# An antibody Fv against a Neisseriales head decoration protein

The target is a head decoration protein from Neisseriales, or possibly one domain of it.

Target sequence: MHAQLKTEGSYQPVALLSGDAASAHLKPVVVLAGQALSAGAVLGTITASKKVLLSLAAASDGSEKPDLILAHDVDASAGDTDALAYFTGPFNSQALTLGTGHSLASVFEPLRAKGIYLD

Starting Fv: VH: QVQLLESGGKLVKPGGSLRLSCAASGFTFSDYDMIWIRQAPGKGLEWISYISESGTEIIYADSLMGRFTISRDNAKNSLYLQMNSLRTEDTAVYYCARAKSLTITGGENIEYIDHWGQGTLVTVSS VL: DIVMTQSPLSLPVTPGEPASISCRSSQSLEVSGGVGYLEWYLQKPGQSPQLLIYLAMLRYSGVPDRFSGSGSGTDFTLKISRVEAEDAGVYYCMQSKEGPYTFGGGTKVEIK

A model of the two together, with the target as the first chain:
Amino acid sequence: MHAQLKTEGSYQPVALLSGDAASAHLKPVVVLAGQALSAGAVLGTITASKKVLLSLAAASDGSEKPDLILAHDVDASAGDTDALAYFTGPFNSQALTLGTGHSLASVFEPLRAKGIYLD
Amino acid sequence: QVQLLESGGKLVKPGGSLRLSCAASGFTFSDYDMIWIRQAPGKGLEWISYISESGTEIIYADSLMGRFTISRDNAKNSLYLQMNSLRTEDTAVYYCARAKSLTITGGENIEYIDHWGQGTLVTVSS
Amino acid sequence: DIVMTQSPLSLPVTPGEPASISCRSSQSLEVSGGVGYLEWYLQKPGQSPQLLIYLAMLRYSGVPDRFSGSGSGTDFTLKISRVEAEDAGVYYCMQSKEGPYTFGGGTKVEIK
Repeated sequence: MHAQLKTEGSYQPVALLSGDAASAHLKPVVVLAGQALSAGAVLGTITASKKVLLSLAAASDGSEKPDLILAHDVDASAGDTDALAYFTGPFNSQALTLGTGHSLASVFEPLRAKGIYLD
Repeated sequence: QVQLLESGGKLVKPGGSLRLSCAASGFTFSDYDMIWIRQAPGKGLEWISYISESGTEIIYADSLMGRFTISRDNAKNSLYLQMNSLRTEDTAVYYCARAKSLTITGGENIEYIDHWGQGTLVTVSS
Repeated sequence: DIVMTQSPLSLPVTPGEPASISCRSSQSLEVSGGVGYLEWYLQKPGQSPQLLIYLAMLRYSGVPDRFSGSGSGTDFTLKISRVEAEDAGVYYCMQSKEGPYTFGGGTKVEIK
């Protein structure tokens, strides 16, 4: 069923985008095997492989740096999984999922520098 | 593991009726929208009908003009297509297909066909 | 209805060589954020269609990474980086923006 024929597409407890959706841009990513994440997860990118996972502050492979926001739920428990992530746009900070060691304060400037703005 | 198995295709005369069935297994049938698609011999693919997971929304291609009825029985994991007033141009392989949904945060609902059955041949000929 | 036009109609390819298939839509298929309501299917000889790519660029589970999709708006491309014998068949694009879903006319990939 297409979105315009069905209103179920508005089912969101908290809106992830906080502003003009046209300024939010998506790109494909590969979510690392073993991850199971919800929309709004703040992702880091492993420098060597370019795969993404939940950004943890204690990581040392490049993924400790907040980089992207996951656009939909992803279950990569069975293996590497293609997904969509936002690399720009305005976001509702209350809708984000932060990895261990990160806070809204710690992700604010790294994300802003990439064009991702938290309210 | 997802399986869709169509049955009921056979030779019928113009003006006749035929009921196709699709047996689903390997997934929770009641969670998925379902679609019938046909392919005339040597031709491309044509979407013909859609039914939502609950059966409350039904859409037909305009070319059918009320001759076909889609239905589902979630207790039996089955999808049906009742075809009436058959014409020679209805000769085709009929595929049962499962629609997968993805919601992108920001309100976009996306639906696409992720699995097809093996097809059942309907021949309409004098 | 959204009209889908594929090219080429037939594509003979030597094993191990790349292949590229084009799909054009009569209306923009753009989703918010720059992805498209477009799928690619492969129908191998004697088989039903199988999903390869959805949302113009995401590989379906189990699809080899030699397959990639790209494009946005009205112009879309499927690429196979190194064609294998099992890739023979007819490739279809489909728009999933609005009902009725409509398909391209198909591209027959033949292995030489």

The site combines the target's N-terminal tail, loops around L16 and H72, and a strand surface bearing L26, P28, D82, L84 and Y86. Antibody residues are labelled heavy or light and numbered sequentially along each chain. All structures and effects on binding are computed, not measured. Each round modifies the best design so far and is judged against it.

## Round 1: heavy E53Q/I104Y

Heavy E53, in CDR-H2, grazes target K6, while heavy I104, in CDR-H3, rests on target L84. Replacing both is predicted to be damaging. No reliable pose emerges, and neither replacement can be singled out.

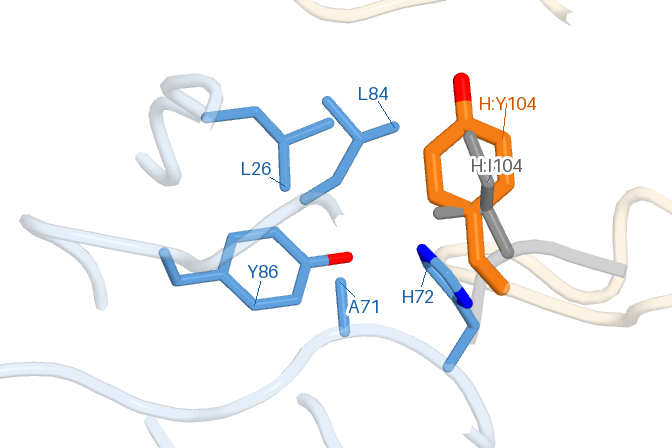
Heavy I104Y near target L26, A71, H72, L84 and Y86, with the old side chain gray, the new one orange and target residues blue. The close-ups each come from a single predicted structure, whose polar contacts are dashed; only those that persist from model to model count as bonds in the text.

## Round 2: light L58S

Light L58, in CDR-L2, lies against target D82, A83 and L84. Serine here is predicted to be damaging, and the binding mode becomes uncertain. A small polar side chain probably cannot cover this strand as leucine does.

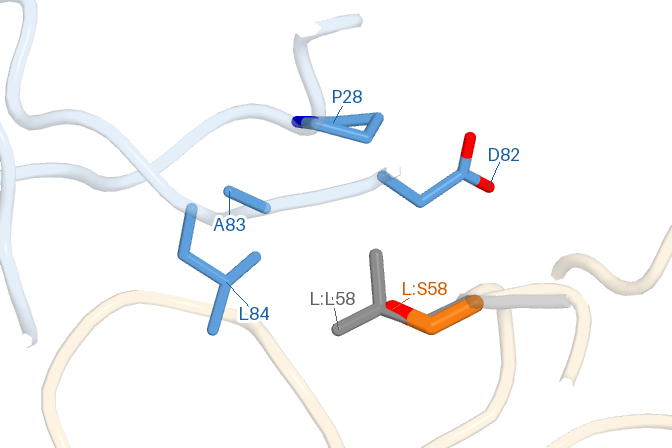
Light L58S, laid onto the earlier pose, with target P28, D82, A83 and L84.

## Round 3: light L58Q/G99S

The same leucine on target D82–L84 changes along with light G99, a CDR-L3 residue that brushes target H2. The prediction is a damaging one, with no dependable pose. Glutamine may be too polar for the patch, though G99S could also contribute.

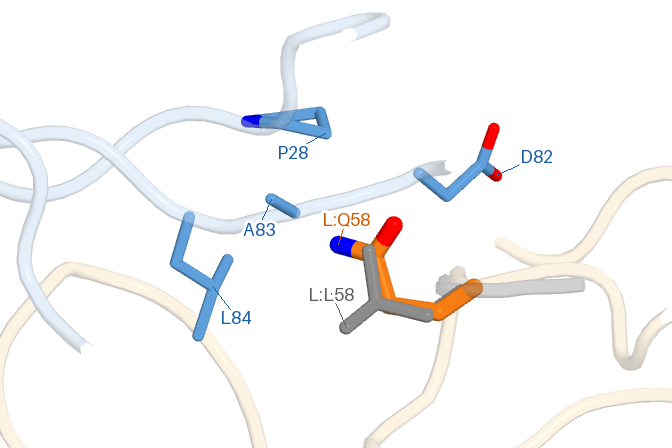
Light L58Q, laid onto the earlier pose, with target P28, D82, A83 and L84.

## Round 4: heavy E53F/I104D

Heavy E53, at the edge of target K6, becomes aromatic, and heavy I104, on target L84, becomes acidic. Together they are predicted to be damaging, leaving the complex poorly defined. Burying a carboxylate beside leucine is a plausible but unisolated cost.

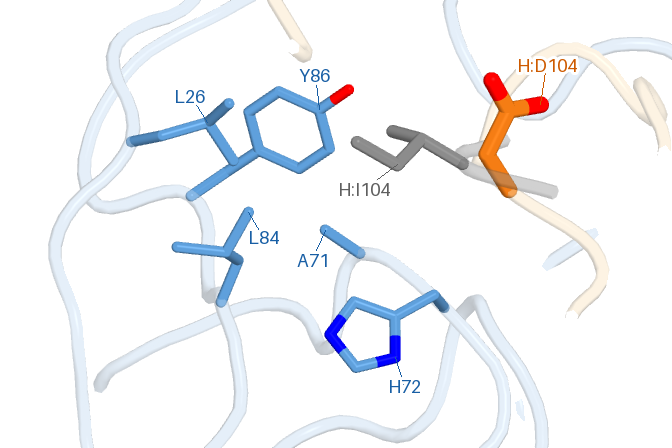
Heavy I104D near target L26, A71, H72, L84 and Y86.

## Round 5: heavy G106F

Heavy G106, in CDR-H3, only skims target L17. Phenylalanine is predicted to be tolerated and is not kept. The ring meets target L17 and A21, but the pose shifts and the backbone of heavy T105 loses its hydrogen bond to target Y86. Gain and loss may cancel.

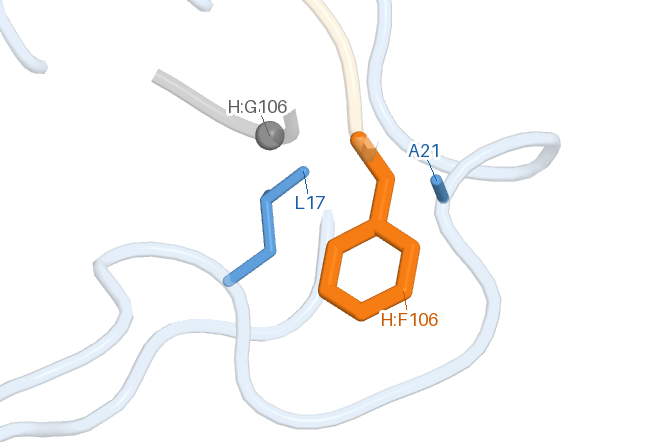
Heavy G106F beside target L17 and A21.

## Round 6: light G33K/L58V

Light G33, in CDR-L1, shares a backbone hydrogen bond with target L26, and light L58 covers target D82–L84. This pair is predicted to be damaging and yields no trustworthy pose. Valine may fall short of the strand, or lysine may distort a loop that suits glycine.

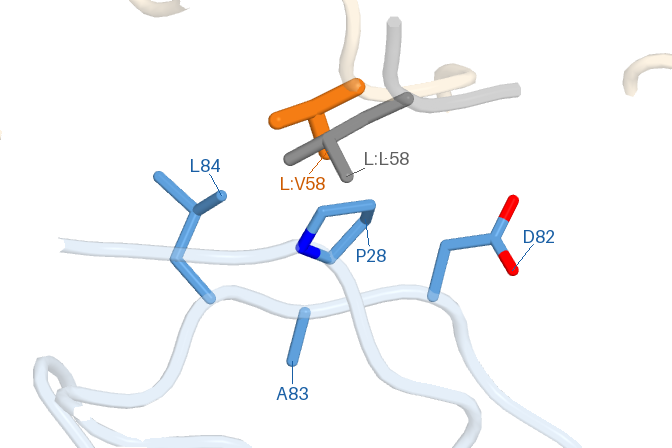
Light L58V near target P28, D82, A83 and L84.

## Round 7: heavy I104W

Heavy I104, in contact with target L84, is now replaced alone. Tryptophan is predicted to be tolerated, so isoleucine stays. The indole spreads across target L26, A71, H72 and L84, and in the shifted pose heavy T103 pairs with the backbone of target D73. The hydrogen bonds from heavy T105 to target Y86 and light G33 to target L26 disappear, perhaps offsetting these gains.

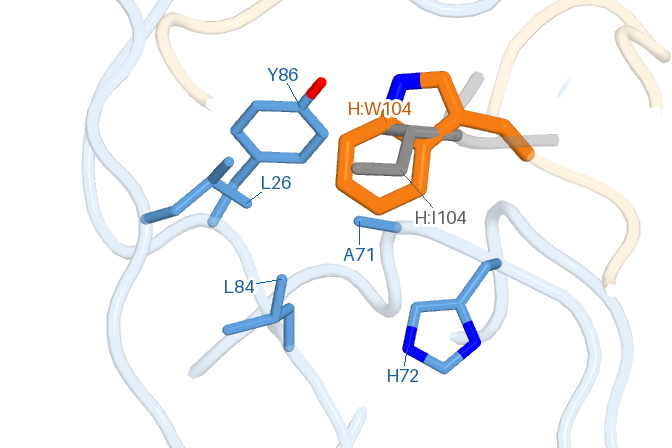
Heavy I104W among target L26, A71, H72, L84 and Y86.

## Round 8: heavy E111D and light V35K

Heavy E111, in CDR-H3, lies against target M1 and hydrogen-bonds to its backbone. Light V35, in CDR-L1, touches target L26 and L84. The combination is predicted to be damaging, and no pose is convincing. A shortened acid or a charge between two leucines could each be responsible.

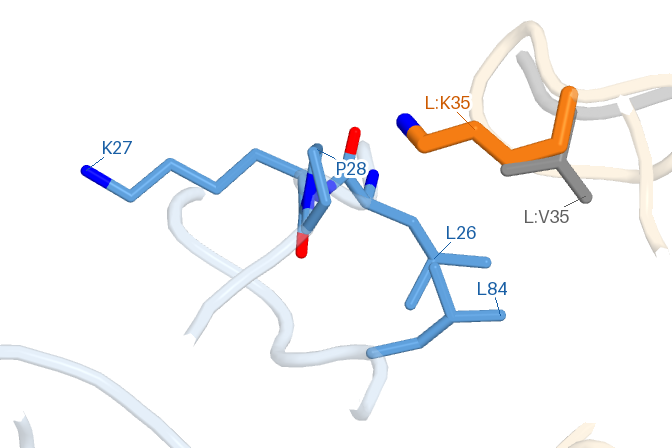
Light V35K, laid onto the earlier pose, with target L26, K27, P28 and L84.

## Round 9: heavy G106S

Heavy G106, marginally in touch with target L17, becomes serine. This is predicted to be advantageous and is carried forward. The serine backbone hydrogen-bonds to target Y86. Heavy T105 now bonds to Y86 through its side chain instead of its backbone, and settles against target A39 and A71. Serine may steady the loop without the displacement seen with phenylalanine.

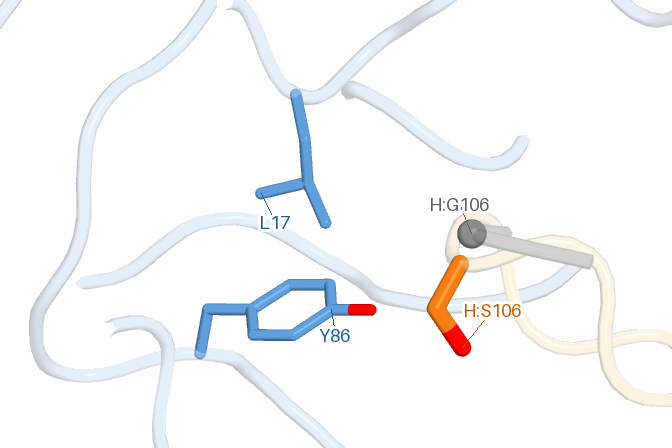
Heavy G106S beside target L17 and Y86.

## Round 10: light L58I

Light L58 now contacts target P28 as well as D82–L84. Its isomer isoleucine is predicted to be damaging. Only the P28 contact survives, and the shifted pose costs hydrogen bonds from light R59 to target D82 and heavy S106 to target Y86. Hydrophobicity alone seems insufficient, since branching nearer the backbone changes the fit.

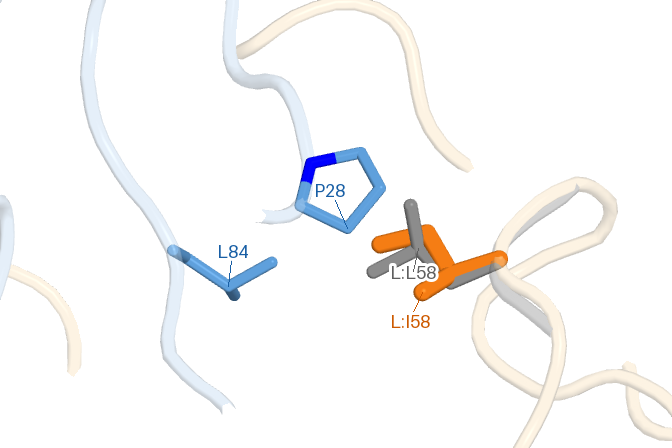
Light L58I with target P28 and L84, the old binder laid onto the new pose.

## Round 11: light R59F

Light R59, in CDR-L2, holds target D82 through a salt bridge and a backbone hydrogen bond. A damaging effect is predicted for phenylalanine. The ring merely grazes target P28, and the pose moves. Although heavy K100 picks up the D82 backbone, this apparently cannot make up for the missing charge pair.

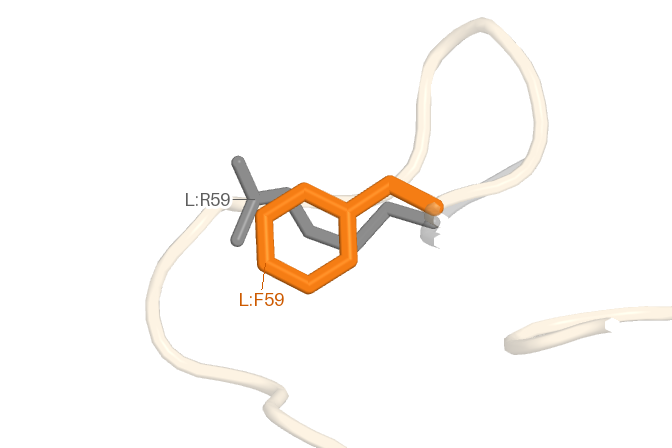
Light R59F, the old binder laid onto the new pose, with no target residue close enough to draw.

## Round 12: heavy I104M

In the best design so far, heavy I104 makes only glancing contact with target L26, A71, L84 and Y86. Methionine is predicted to be severely damaging, with no credible pose. Such light contacts do not explain the loss, especially as tryptophan was tolerated in the earlier background.

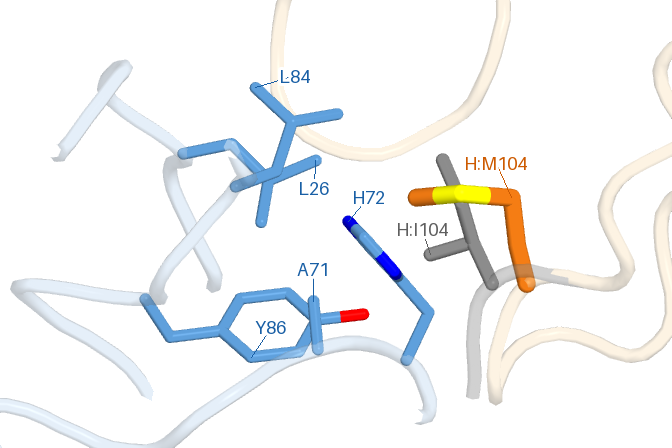
Heavy I104M near target L26, A71, H72, L84 and Y86.

## Round 13: heavy T105G

Heavy T105 nestles against target L16, A39 and A71, pairs with the A71 backbone and hydrogen-bonds to target Y86. Removing its side chain is predicted to be advantageous, and glycine is kept. Its backbone bonds to both A71 and Y86. As the pose shifts, heavy I104 reaches target H72 and light M57 reaches target L84, while light R59 loses its backbone bond to target D82. Glycine may let the loop seat better through its main chain.

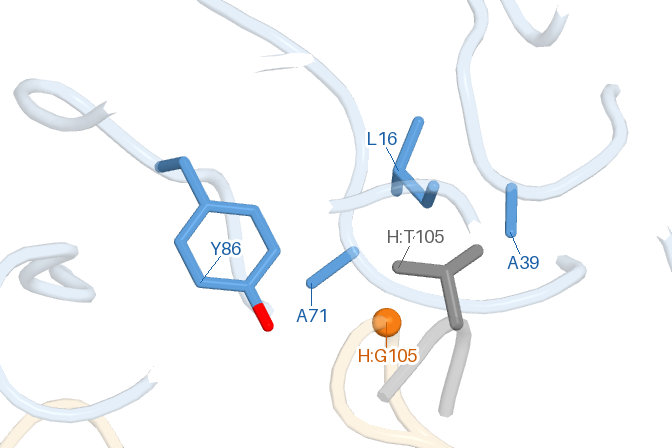
Heavy T105G among target L16, A39, A71 and Y86.

## Round 14: heavy I104F/S106T

Heavy I104 leans on target H72, and the backbone of heavy S106 bonds to target Y86. Enlarging both is predicted to be severely damaging. Phenylalanine contacts target A71, H72 and L84, while threonine lies on target L17 without the Y86 bond. The added packing may displace the loop, but the blame cannot be divided.

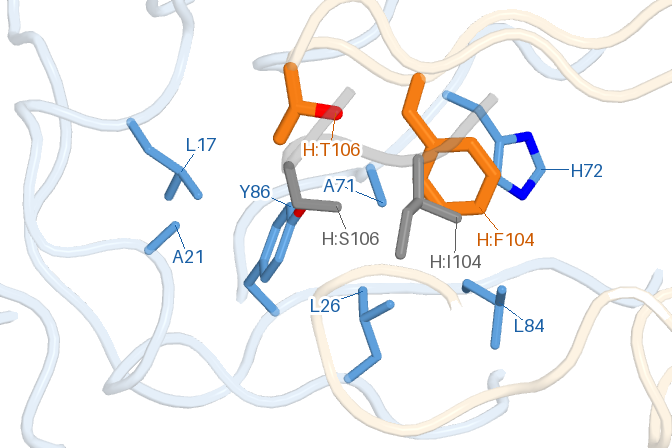
Heavy I104F/S106T with target L17, A21, L26, A71, H72, L84 and Y86.

## Round 15: light V31F/K97R

Neither light V31, in CDR-L1, nor light K97, in CDR-L3, touches the target consistently. The pair is predicted to be advantageous, and both replacements are retained. Phenylalanine just reaches target L26, and arginine brushes target K6. In the shifted pose, heavy S106 exchanges target Y86 for hydrogen bonds to the backbones of target L16 and L17, and light R59 regains its backbone bond to target D82. The benefit is probably indirect and cannot be assigned to either replacement.

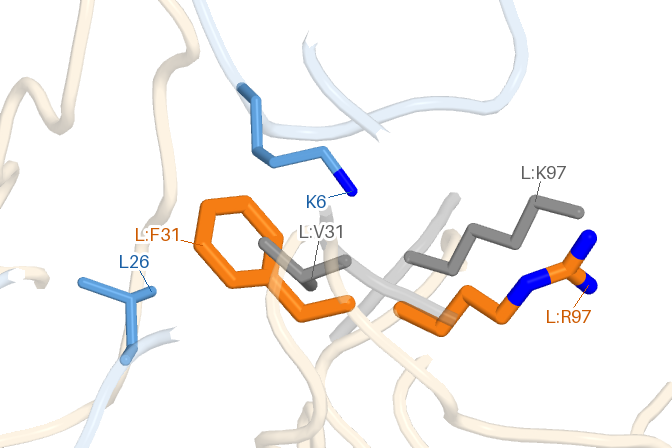
Light V31F/K97R with target K6 and L26.

## Round 16: heavy Y50W and light Y101D

Heavy Y50, in CDR-H2, and light Y101, in CDR-L3, both press on target L5, and Y50 also hydrogen-bonds to its backbone. The exchange is predicted to be tolerated and is not adopted. Tryptophan lies on target K6, aspartate bonds to target H2, and CDR-H1 and CDR-H2 gain polar contacts with target K6 and E8. These may simply compensate for releasing L5.

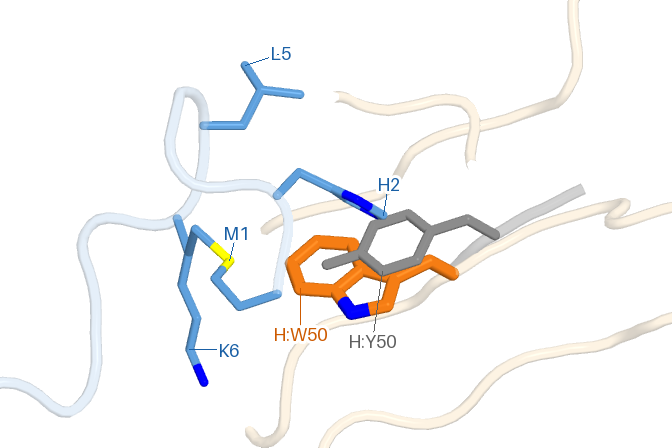
Heavy Y50W near target M1, H2, L5 and K6.

## The resulting design

The best design overall carries heavy T105G/G106S and light V31F/K97R. It is predicted to bind far better than the starting Fv, with moderate confidence in the modelled interface.

Final Fv: VH: QVQLLESGGKLVKPGGSLRLSCAASGFTFSDYDMIWIRQAPGKGLEWISYISESGTEIIYADSLMGRFTISRDNAKNSLYLQMNSLRTEDTAVYYCARAKSLTIGSGENIEYIDHWGQGTLVTVSS VL: DIVMTQSPLSLPVTPGEPASISCRSSQSLEFSGGVGYLEWYLQKPGQSPQLLIYLAMLRYSGVPDRFSGSGSGTDFTLKISRVEAEDAGVYYCMQSREGPYTFGGGTKVEIK

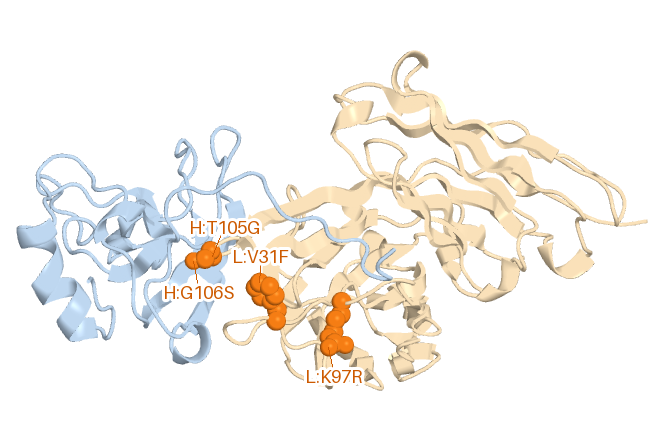
The whole final complex, with the target pale blue, the binder pale orange and side chains that differ from the start as orange spheres.

## What this target wants

On the strand surface, the predictions favor leucine at light 58 against target D82–L84 and arginine at light 59 opposite target D82. Nonpolar light V35 and M57 flank them, on target L84 and P28.

In CDR-H3, they favor glycine at heavy 105 for backbone pairing with target A71, and a small hydroxyl-bearing serine at heavy 106 beside target L16 and L17. Heavy L102 and I104 cover target H72. On the tail, heavy W47, heavy Y50 and light Y101 gather around target L5, though the two tyrosines appear replaceable as a pair.

The predictions argue against smaller, polar or β-branched residues at light 58, phenylalanine at light 59, methionine at heavy 104, and heavy I104F/S106T together. Extra bulk in CDR-H3 brings more contact but no predicted gain, which suggests that the placement of its backbone matters more.